Scientist: The target is a GLPGLI family protein from Flavobacterium: MKRDLFFVFLLFIGFNLYAQKSGIEFFYVEKFKNSNPGCRYCFDLETAKLSSVPILNEEDIKNFNWKKQQIILTKKGEHEFTDLKIPLPGLPVVITLNGRKIYGLWFWNQFSSFGCDRVYTYPAVDFKIKFGLPASYTFGKDPRFDEKLRKYVVSKYNQSKNGTK

The starting minibinder is: MSEERRKRLERLLELLDPQDELVKLLRKERKFGSEEMIREGIEHWEKLAEEFKDEPEFQKKYKRVKKLLEELIEDVREAEKQ

Predicted starting complex, target first:
């Protein structure tokens, strides 16, 4: 009887820890497969191997302006990018919501001469998330406007004036 | 020139157009990066400039962007003195 209650208690604690919400996170992609030979910067999201530790967690995000597709970092979050060396062809990243992969994107070097036919951003500059660099150089559909991500962002950052969609 | 080279050239010309606004943003936000990062970017642009040395529109825009990036290096050096 006491041993059975102890196991039930441990399972209950485990469920509560597992159910904790991590919010928005960004992970470096350690390994990926190009998902389409006509797309230079596509990768298969489902099989992408993410880093064990996020590059950016929700505590580092001061605001996420949905209409502008712009992340505003805390000072701590800005510091995380001070020493990050982003290669000229970009750094592959996945945005997640509560552990669920939402879409892939590329952290971009502001001095790069490479274009990007998918989602990219300059996290060390203004962190505006864009599709196509230059804007005419795109492949496929723009994945930025995921409905679950939108609802979470609008609710969490109180964007009632422009965030109803 | 081949169709692939022409498409690549057109993409590069379109990339060069917004560089002025990007450099202005870097200066406004005081987010210069490091001199080494800027020089790595210039080095790759220089390789492209040699590849497209016979393309006058590319050379004109490239020289403008290179000048802006070199000015940004001076901004980095001045900031480091403070």
């Amino acid at each position: 009887m006491k041993r059975d209650l102890f196991f039930v208690f441990l399972l209950f604690i485990g469920f509560n820890l597992y159910a904790q919400k991590s919010g928005i996170e960004f992970f470096y992609v350690e390994k990926f497969k190009n998902s389409n030979p006509g797309c230079r910067y596509c990768f298969d999201l489902e099989t992408a191997k993410l880093s064990s530790v996020p590059i950016l967690n929700e505590e580092d995000i001061k605001n996420f302006n949905w209409k502008k597709q712009q992340i505003i970092l805390t000072k701590k979050g800005e510091h995380e990018f001070t020493d990050l060396k982003i290669p000229l062809p970009g750094l592959p990243v996945v945005i997640t919501l509560n552990g669920r992969k939402i879409y892939g994107l590329w952290f971009w070097n502001q001095f790069s001469s490479f274009g990007c036919d998918r989602v990219y951003t300059y996290p060390a500059v203004d962190f505006k998330i864009k599709f196509g660099l230059p804007a005419s150089y795109t492949f496929g559909k723009d994945p930025r406007f995921d409905e679950k991500l939108r609802k979470y962002v609008v609710s969490k950052y109180n964007q009632s004036k422009n965030g109803t969609k | 020139m081949s169709e692939e080279r022409r498409k690549r050239l057109e993409r590069l010309l379109e990339l060069l157009d917004p560089q002025d606004e990007l450099v202005k943003l870097l200066r406004k936000e005081r987010k210069f990066g490091s001199e080494e990062m800027i020089r790595e970017g210039i080095e790759h642009w220089e390789k492209l400039a040699e590849e497209f040395k016979d393309e006058p529109e590319f050379q004109k825009k490239y020289k403008r962007v290179k000048k802006l990036l070199e000015e940004l290096i001076e901004d980095v050096r001045e900031a480091e003195k403070q």

Where do they meet?

Colleague: Mainly at target loops around Q110–F114, Y122–D126 and L133–Y137, which face the binder's three helices. Every structure and outcome here comes from computation, with no affinity measured.

Scientist: Binder R11, in helix 1, rests against target P134 and Y137, and W45, in helix 2, against target S113. How does R11M+W45T change binding?

Colleague: It leaves predicted binding about as is. M11 keeps both partners and adds target G115, while T45 hydrogen-bonds to S113 and binder H44 stops doing so. The two effects can't be separated, and the baseline stays.

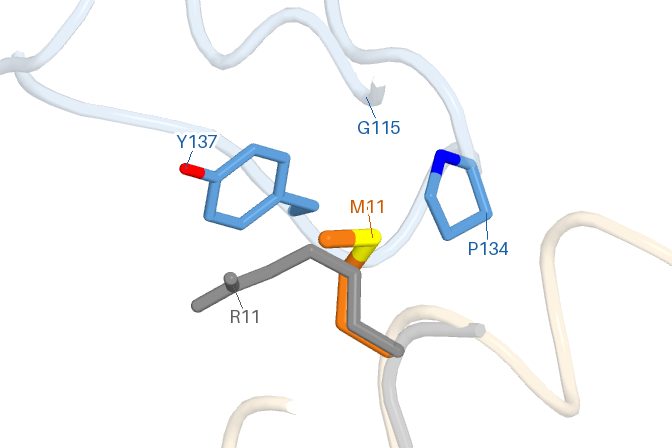
R11M beside target G115, P134 and Y137, with the old side chain gray, the new one orange and target residues blue. Here and below, any dashes link polar atoms that lie close in one sampled model; only those that persist from model to model count as bonds in the text.

Scientist: M37, in helix 2, touches target F111. Is M37E an upgrade or a downgrade?

Colleague: A sideways move in the predictions, so it isn't kept. Glutamate still touches the ring, perhaps through its nonpolar stem.

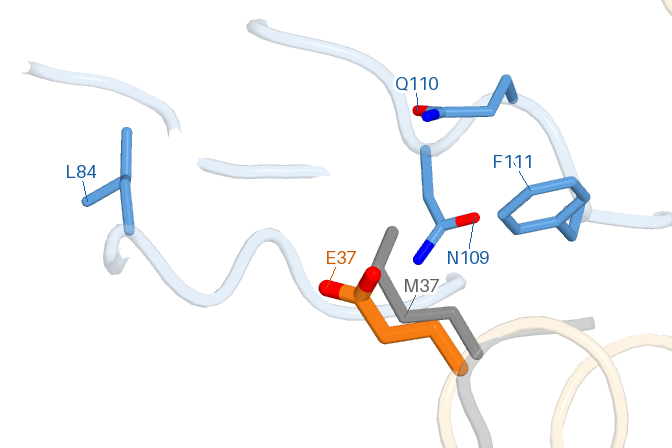
M37E with target N109, Q110 and F111.

Scientist: L25, in helix 1, lies against target V125 and D126. Does L25E improve binding?

Colleague: No, predicted binding worsens. Glutamate only grazes V125, and its charge may be unwelcome near D126.

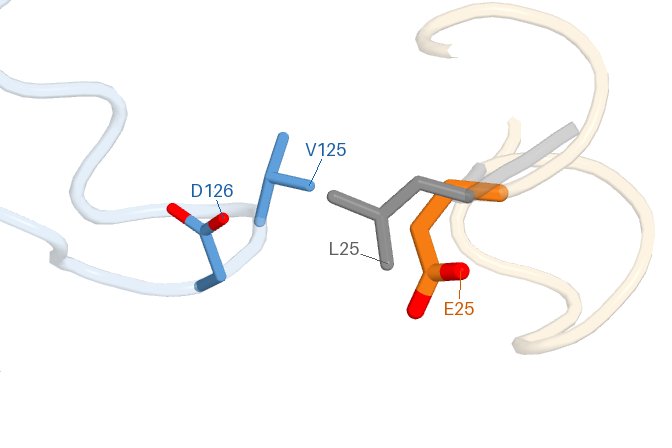
L25E with target V125 and D126.

Scientist: Loop residue K31 leans on target V125 and hydrogen-bonds to its backbone. Does K31V gain or lose affinity?

Colleague: It loses a great deal of predicted affinity. Valine touches target A124 instead, and probably suffers from lacking lysine's reach and hydrogen-bonding tip.

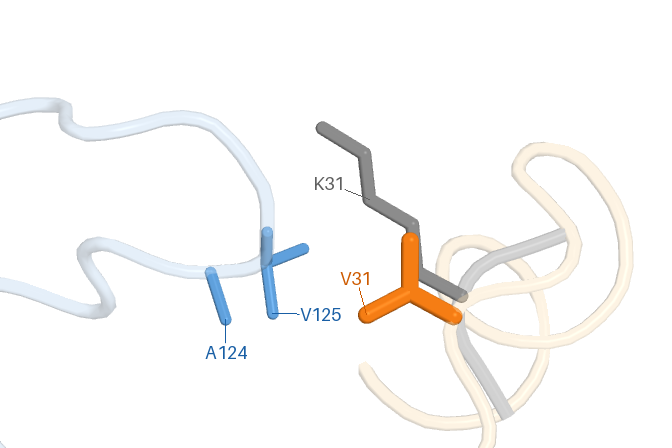
K31V with target A124 and V125.

Scientist: L26, in helix 1, contacts target Q110, F111 and V125, while W45 meets S113. What does L26W+W45Q do?

Colleague: It badly erodes predicted binding, leaving no reliable binding pose. Tryptophan may crowd position 26, but this mutant can't assign blame to either replacement.

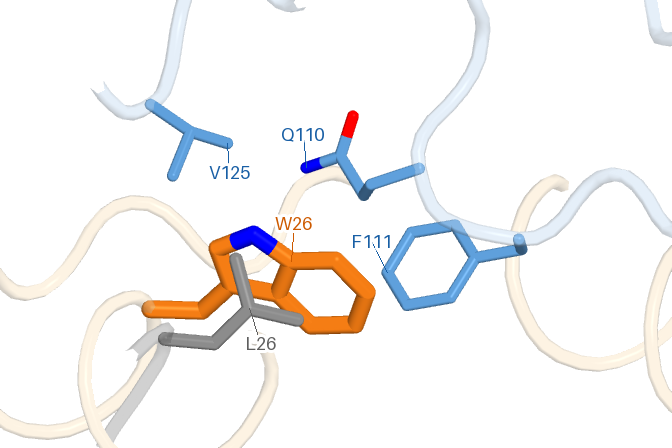
L26W with target Q110, F111 and V125.

Scientist: Back to R11, against target P134 and Y137. Is R11W an upgrade or a downgrade?

Colleague: A predicted downgrade. Tryptophan touches target G115 and P134 but loses Y137, which the flexible arginine and methionine both reach. A rigid ring may fit less well.

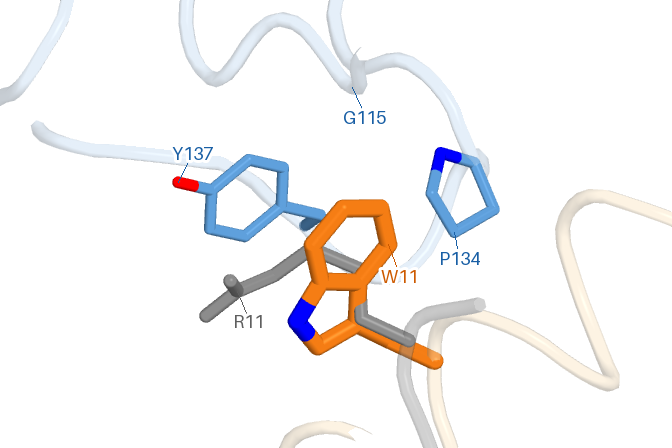
R11W with target G115, P134 and Y137.

Scientist: L72, in helix 3, touches target F111. Does L72E improve binding?

Colleague: No, the prediction is far worse, and the binder's placement becomes uncertain. A charge here probably disrupts the hydrophobic surroundings of F111, or the binder's own core.

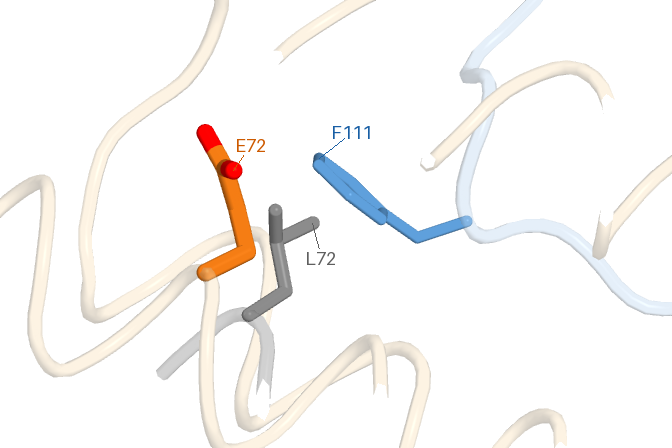
L72E with target F111.

Scientist: Does W45H, replacing the tryptophan against target S113, gain or lose affinity?

Colleague: It loses heavily in the prediction. Histidine still touches S113, and binder Q19 even gains a hydrogen bond to the target's S112 backbone, so the contacts don't explain the drop.

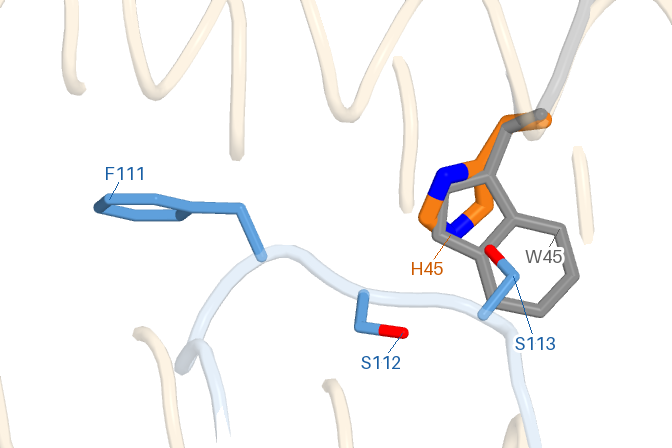
W45H with target F111, S112 and S113.

Scientist: How does L26D change binding, given leucine's contacts with target Q110, F111 and V125?

Colleague: It sharply erodes predicted binding, and no trustworthy pose emerges. Burying a short, charged side chain beside phenylalanine and valine is likely costly.

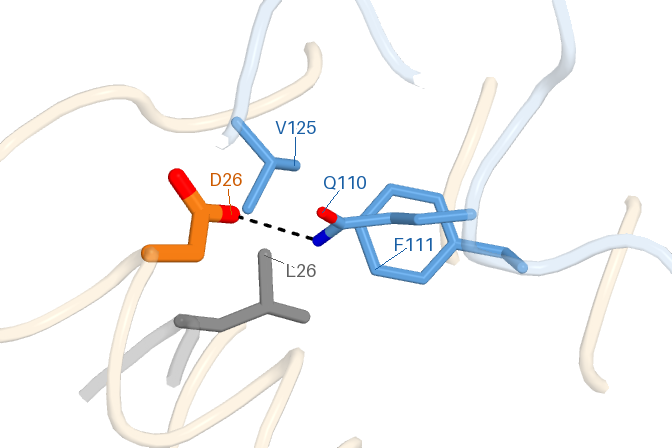
L26D with target Q110, F111 and V125.

Scientist: L22, in helix 1, sits against target Q110 and Y122. Is L22A an upgrade or a downgrade?

Colleague: A large predicted downgrade. Alanine makes no lasting contact, presumably being too short. Binder Q19 picks up contacts with target Q110 and F111 without making up the loss.

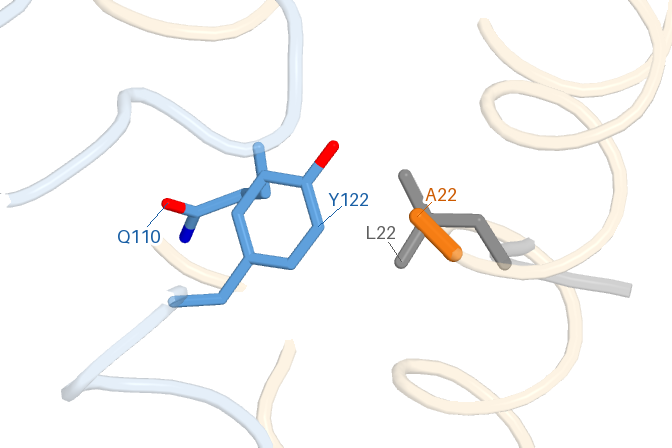
L22A with target Q110 and Y122.

Scientist: Again L26, among target Q110, F111 and V125. Does L26M improve binding?

Colleague: Yes, in the prediction, and it becomes the baseline. Methionine keeps all three partners, and binder Q19 gains a hydrogen bond to the Q110 backbone. A flexible hydrophobic chain may settle better into this space.

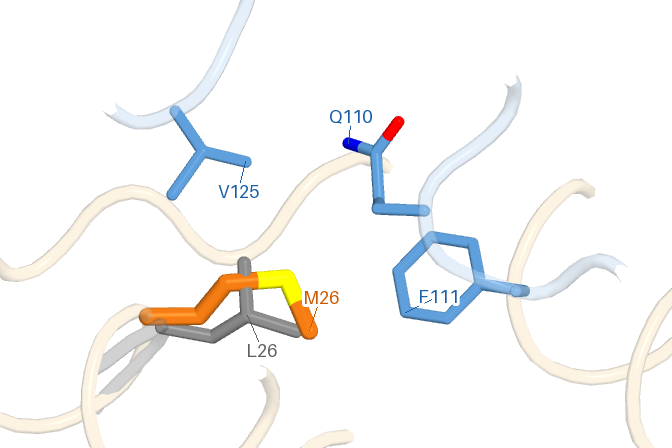
L26M with target Q110, F111 and V125.

Scientist: In that baseline, L15 in helix 1 touches target S113, L133 and P134. Does L15H gain or lose affinity?

Colleague: It gains predicted affinity and is carried forward. Histidine gives up P134, keeps the other two and hydrogen-bonds to the target's S112 backbone. Combining packing with a polar contact probably suits this loop.

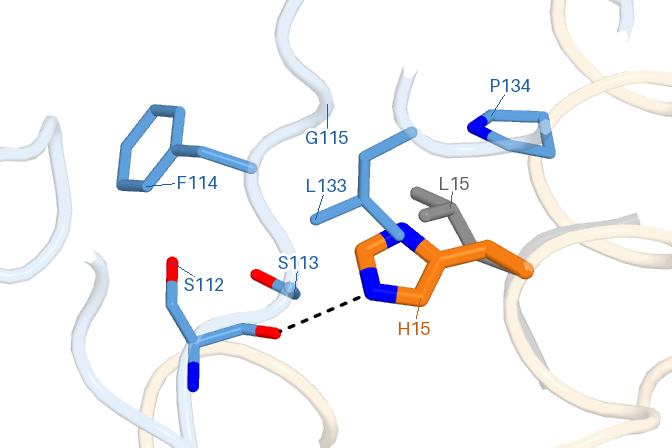
L15H with target S112, S113, L133 and P134.

Scientist: E40, in helix 2, rests on target L88. How does E40N change binding?

Colleague: Predicted binding hardly moves, and the baseline stands. Asparagine only brushes L88, suggesting that this contact contributes little.

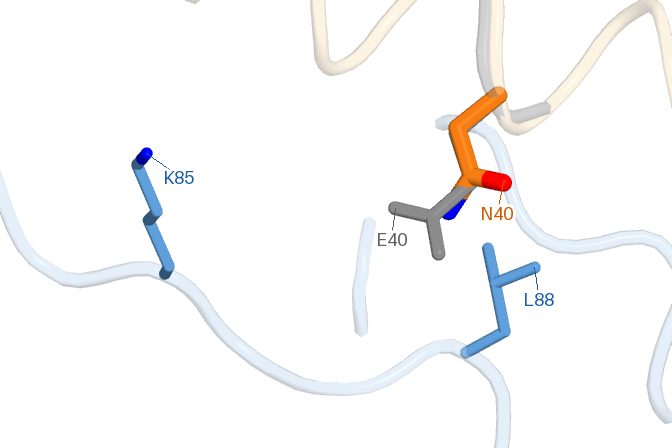
E40N with target K85 and L88.

Scientist: Is W45Q alone, at the position against target S113, an upgrade or a downgrade?

Colleague: A predicted downgrade, although glutamine hydrogen-bonds to S113, as does binder H15. Lost bulk could matter, but the smaller threonine is tolerated alongside R11M, so size isn't a full explanation.

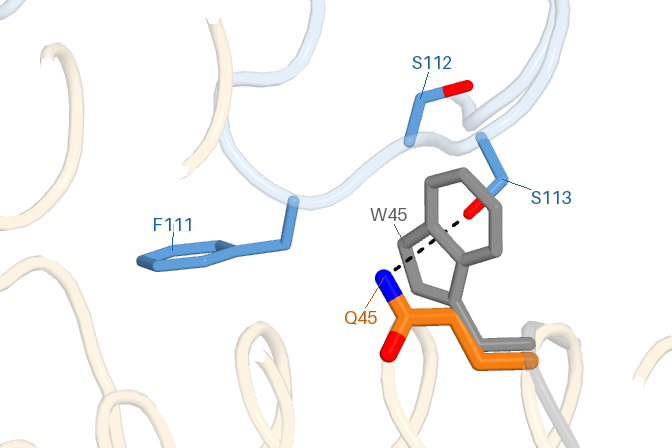
W45Q with target F111, S112 and S113.

Scientist: M26 now contacts target Q110, F111 and V125. Does M26T improve binding?

Colleague: No, it weakens predicted binding. Threonine keeps only F111, and binder K31 loses a salt bridge that the baseline makes with target E78. Binder W45 gains contacts, but threonine seems too short to fill the space.

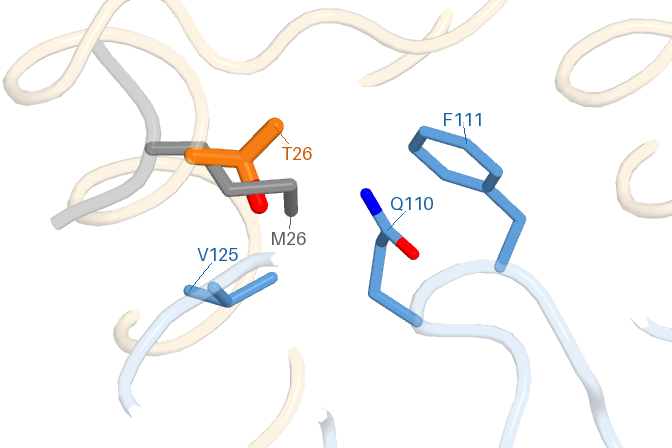
M26T with target Q110, F111 and V125.

Scientist: In helix 1, P18 has no stable target contact, and Q19 only skims target Q110 and Y122. Does P18H+Q19K gain or lose affinity?

Colleague: It gains predicted affinity, and both replacements join the baseline. H18 hydrogen-bonds to Y122 and lies against it and target L133, while K19 hydrogen-bonds to the target backbone at Q110 and S112. Binder E14 and W45 add bonds to the target backbone at A135 and F111, respectively. This network plausibly explains the gain, though neither replacement can be credited alone.

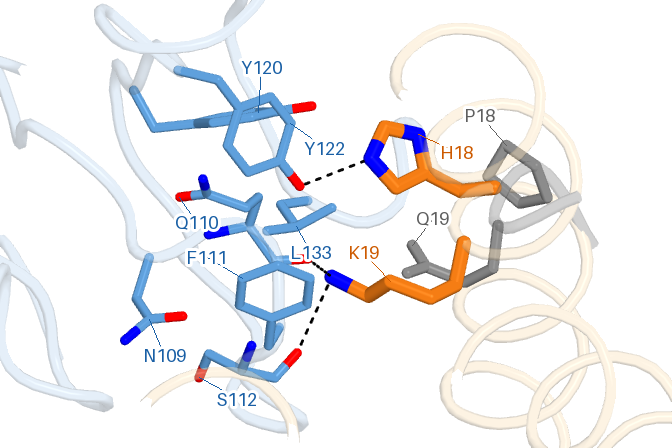
P18H+Q19K with target Q110, S112, Y122 and L133.

Scientist: I38, in helix 2, touches target F111. What does I38W do to binding?

Colleague: It erodes predicted binding. Tryptophan still touches F111, so the contacts offer no clear reason; its bulk may crowd the neighbors.

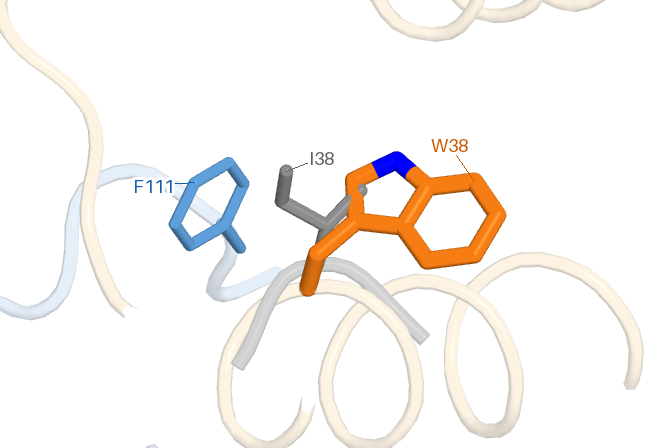
I38W with target F111.

Scientist: H15 bonds to the target's S112 backbone and touches S113 and L133. Is H15V an upgrade or a downgrade?

Colleague: A predicted downgrade. Valine retains only S113, and binder E14 loses its bonds to the target backbone at A135 and S136. Binder K19 gains contacts, but histidine's reach and hydrogen bond are probably missed.

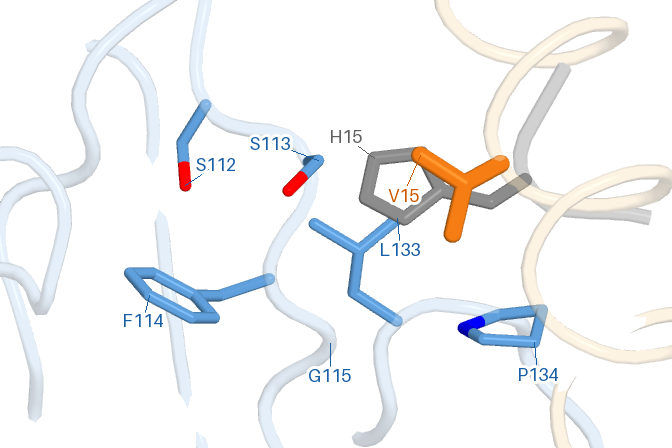
H15V with target S112, S113, L133 and P134.

Scientist: Which design comes out best overall?

Colleague: The one carrying L15H+P18H+Q19K+L26M, with a confidently modelled interface and far better predicted binding than the start: MSEERRKRLERLLEHLDHKDELVKLMRKERKFGSEEMIREGIEHWEKLAEEFKDEPEFQKKYKRVKKLLEELIEDVREAEKQ

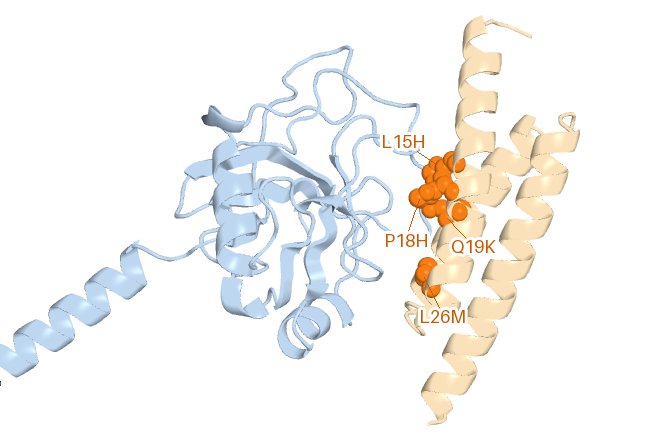
The final complex, with the target pale blue, the binder pale orange and side chains that differ from the start as orange spheres.

Scientist: So what does this target want from a binder?

Colleague: The predictions favor a hydrophobic center, with binder M26, I38 and L72 around target F111, and L22 and L25 against target Y122 and V125. Beside it, they favor side chains that hydrogen-bond to the target's loops: H15, the H18 and K19 pair, and K31. Binder R11 and W45 are best retained, though their replacement by methionine and threonine together is tolerated, as are M37E and E40N.

They disfavor acids at binder positions 25, 26 and 72, short side chains at 15, 22, 26 and 31, tryptophan at 11 and 38, and histidine or glutamine at 45.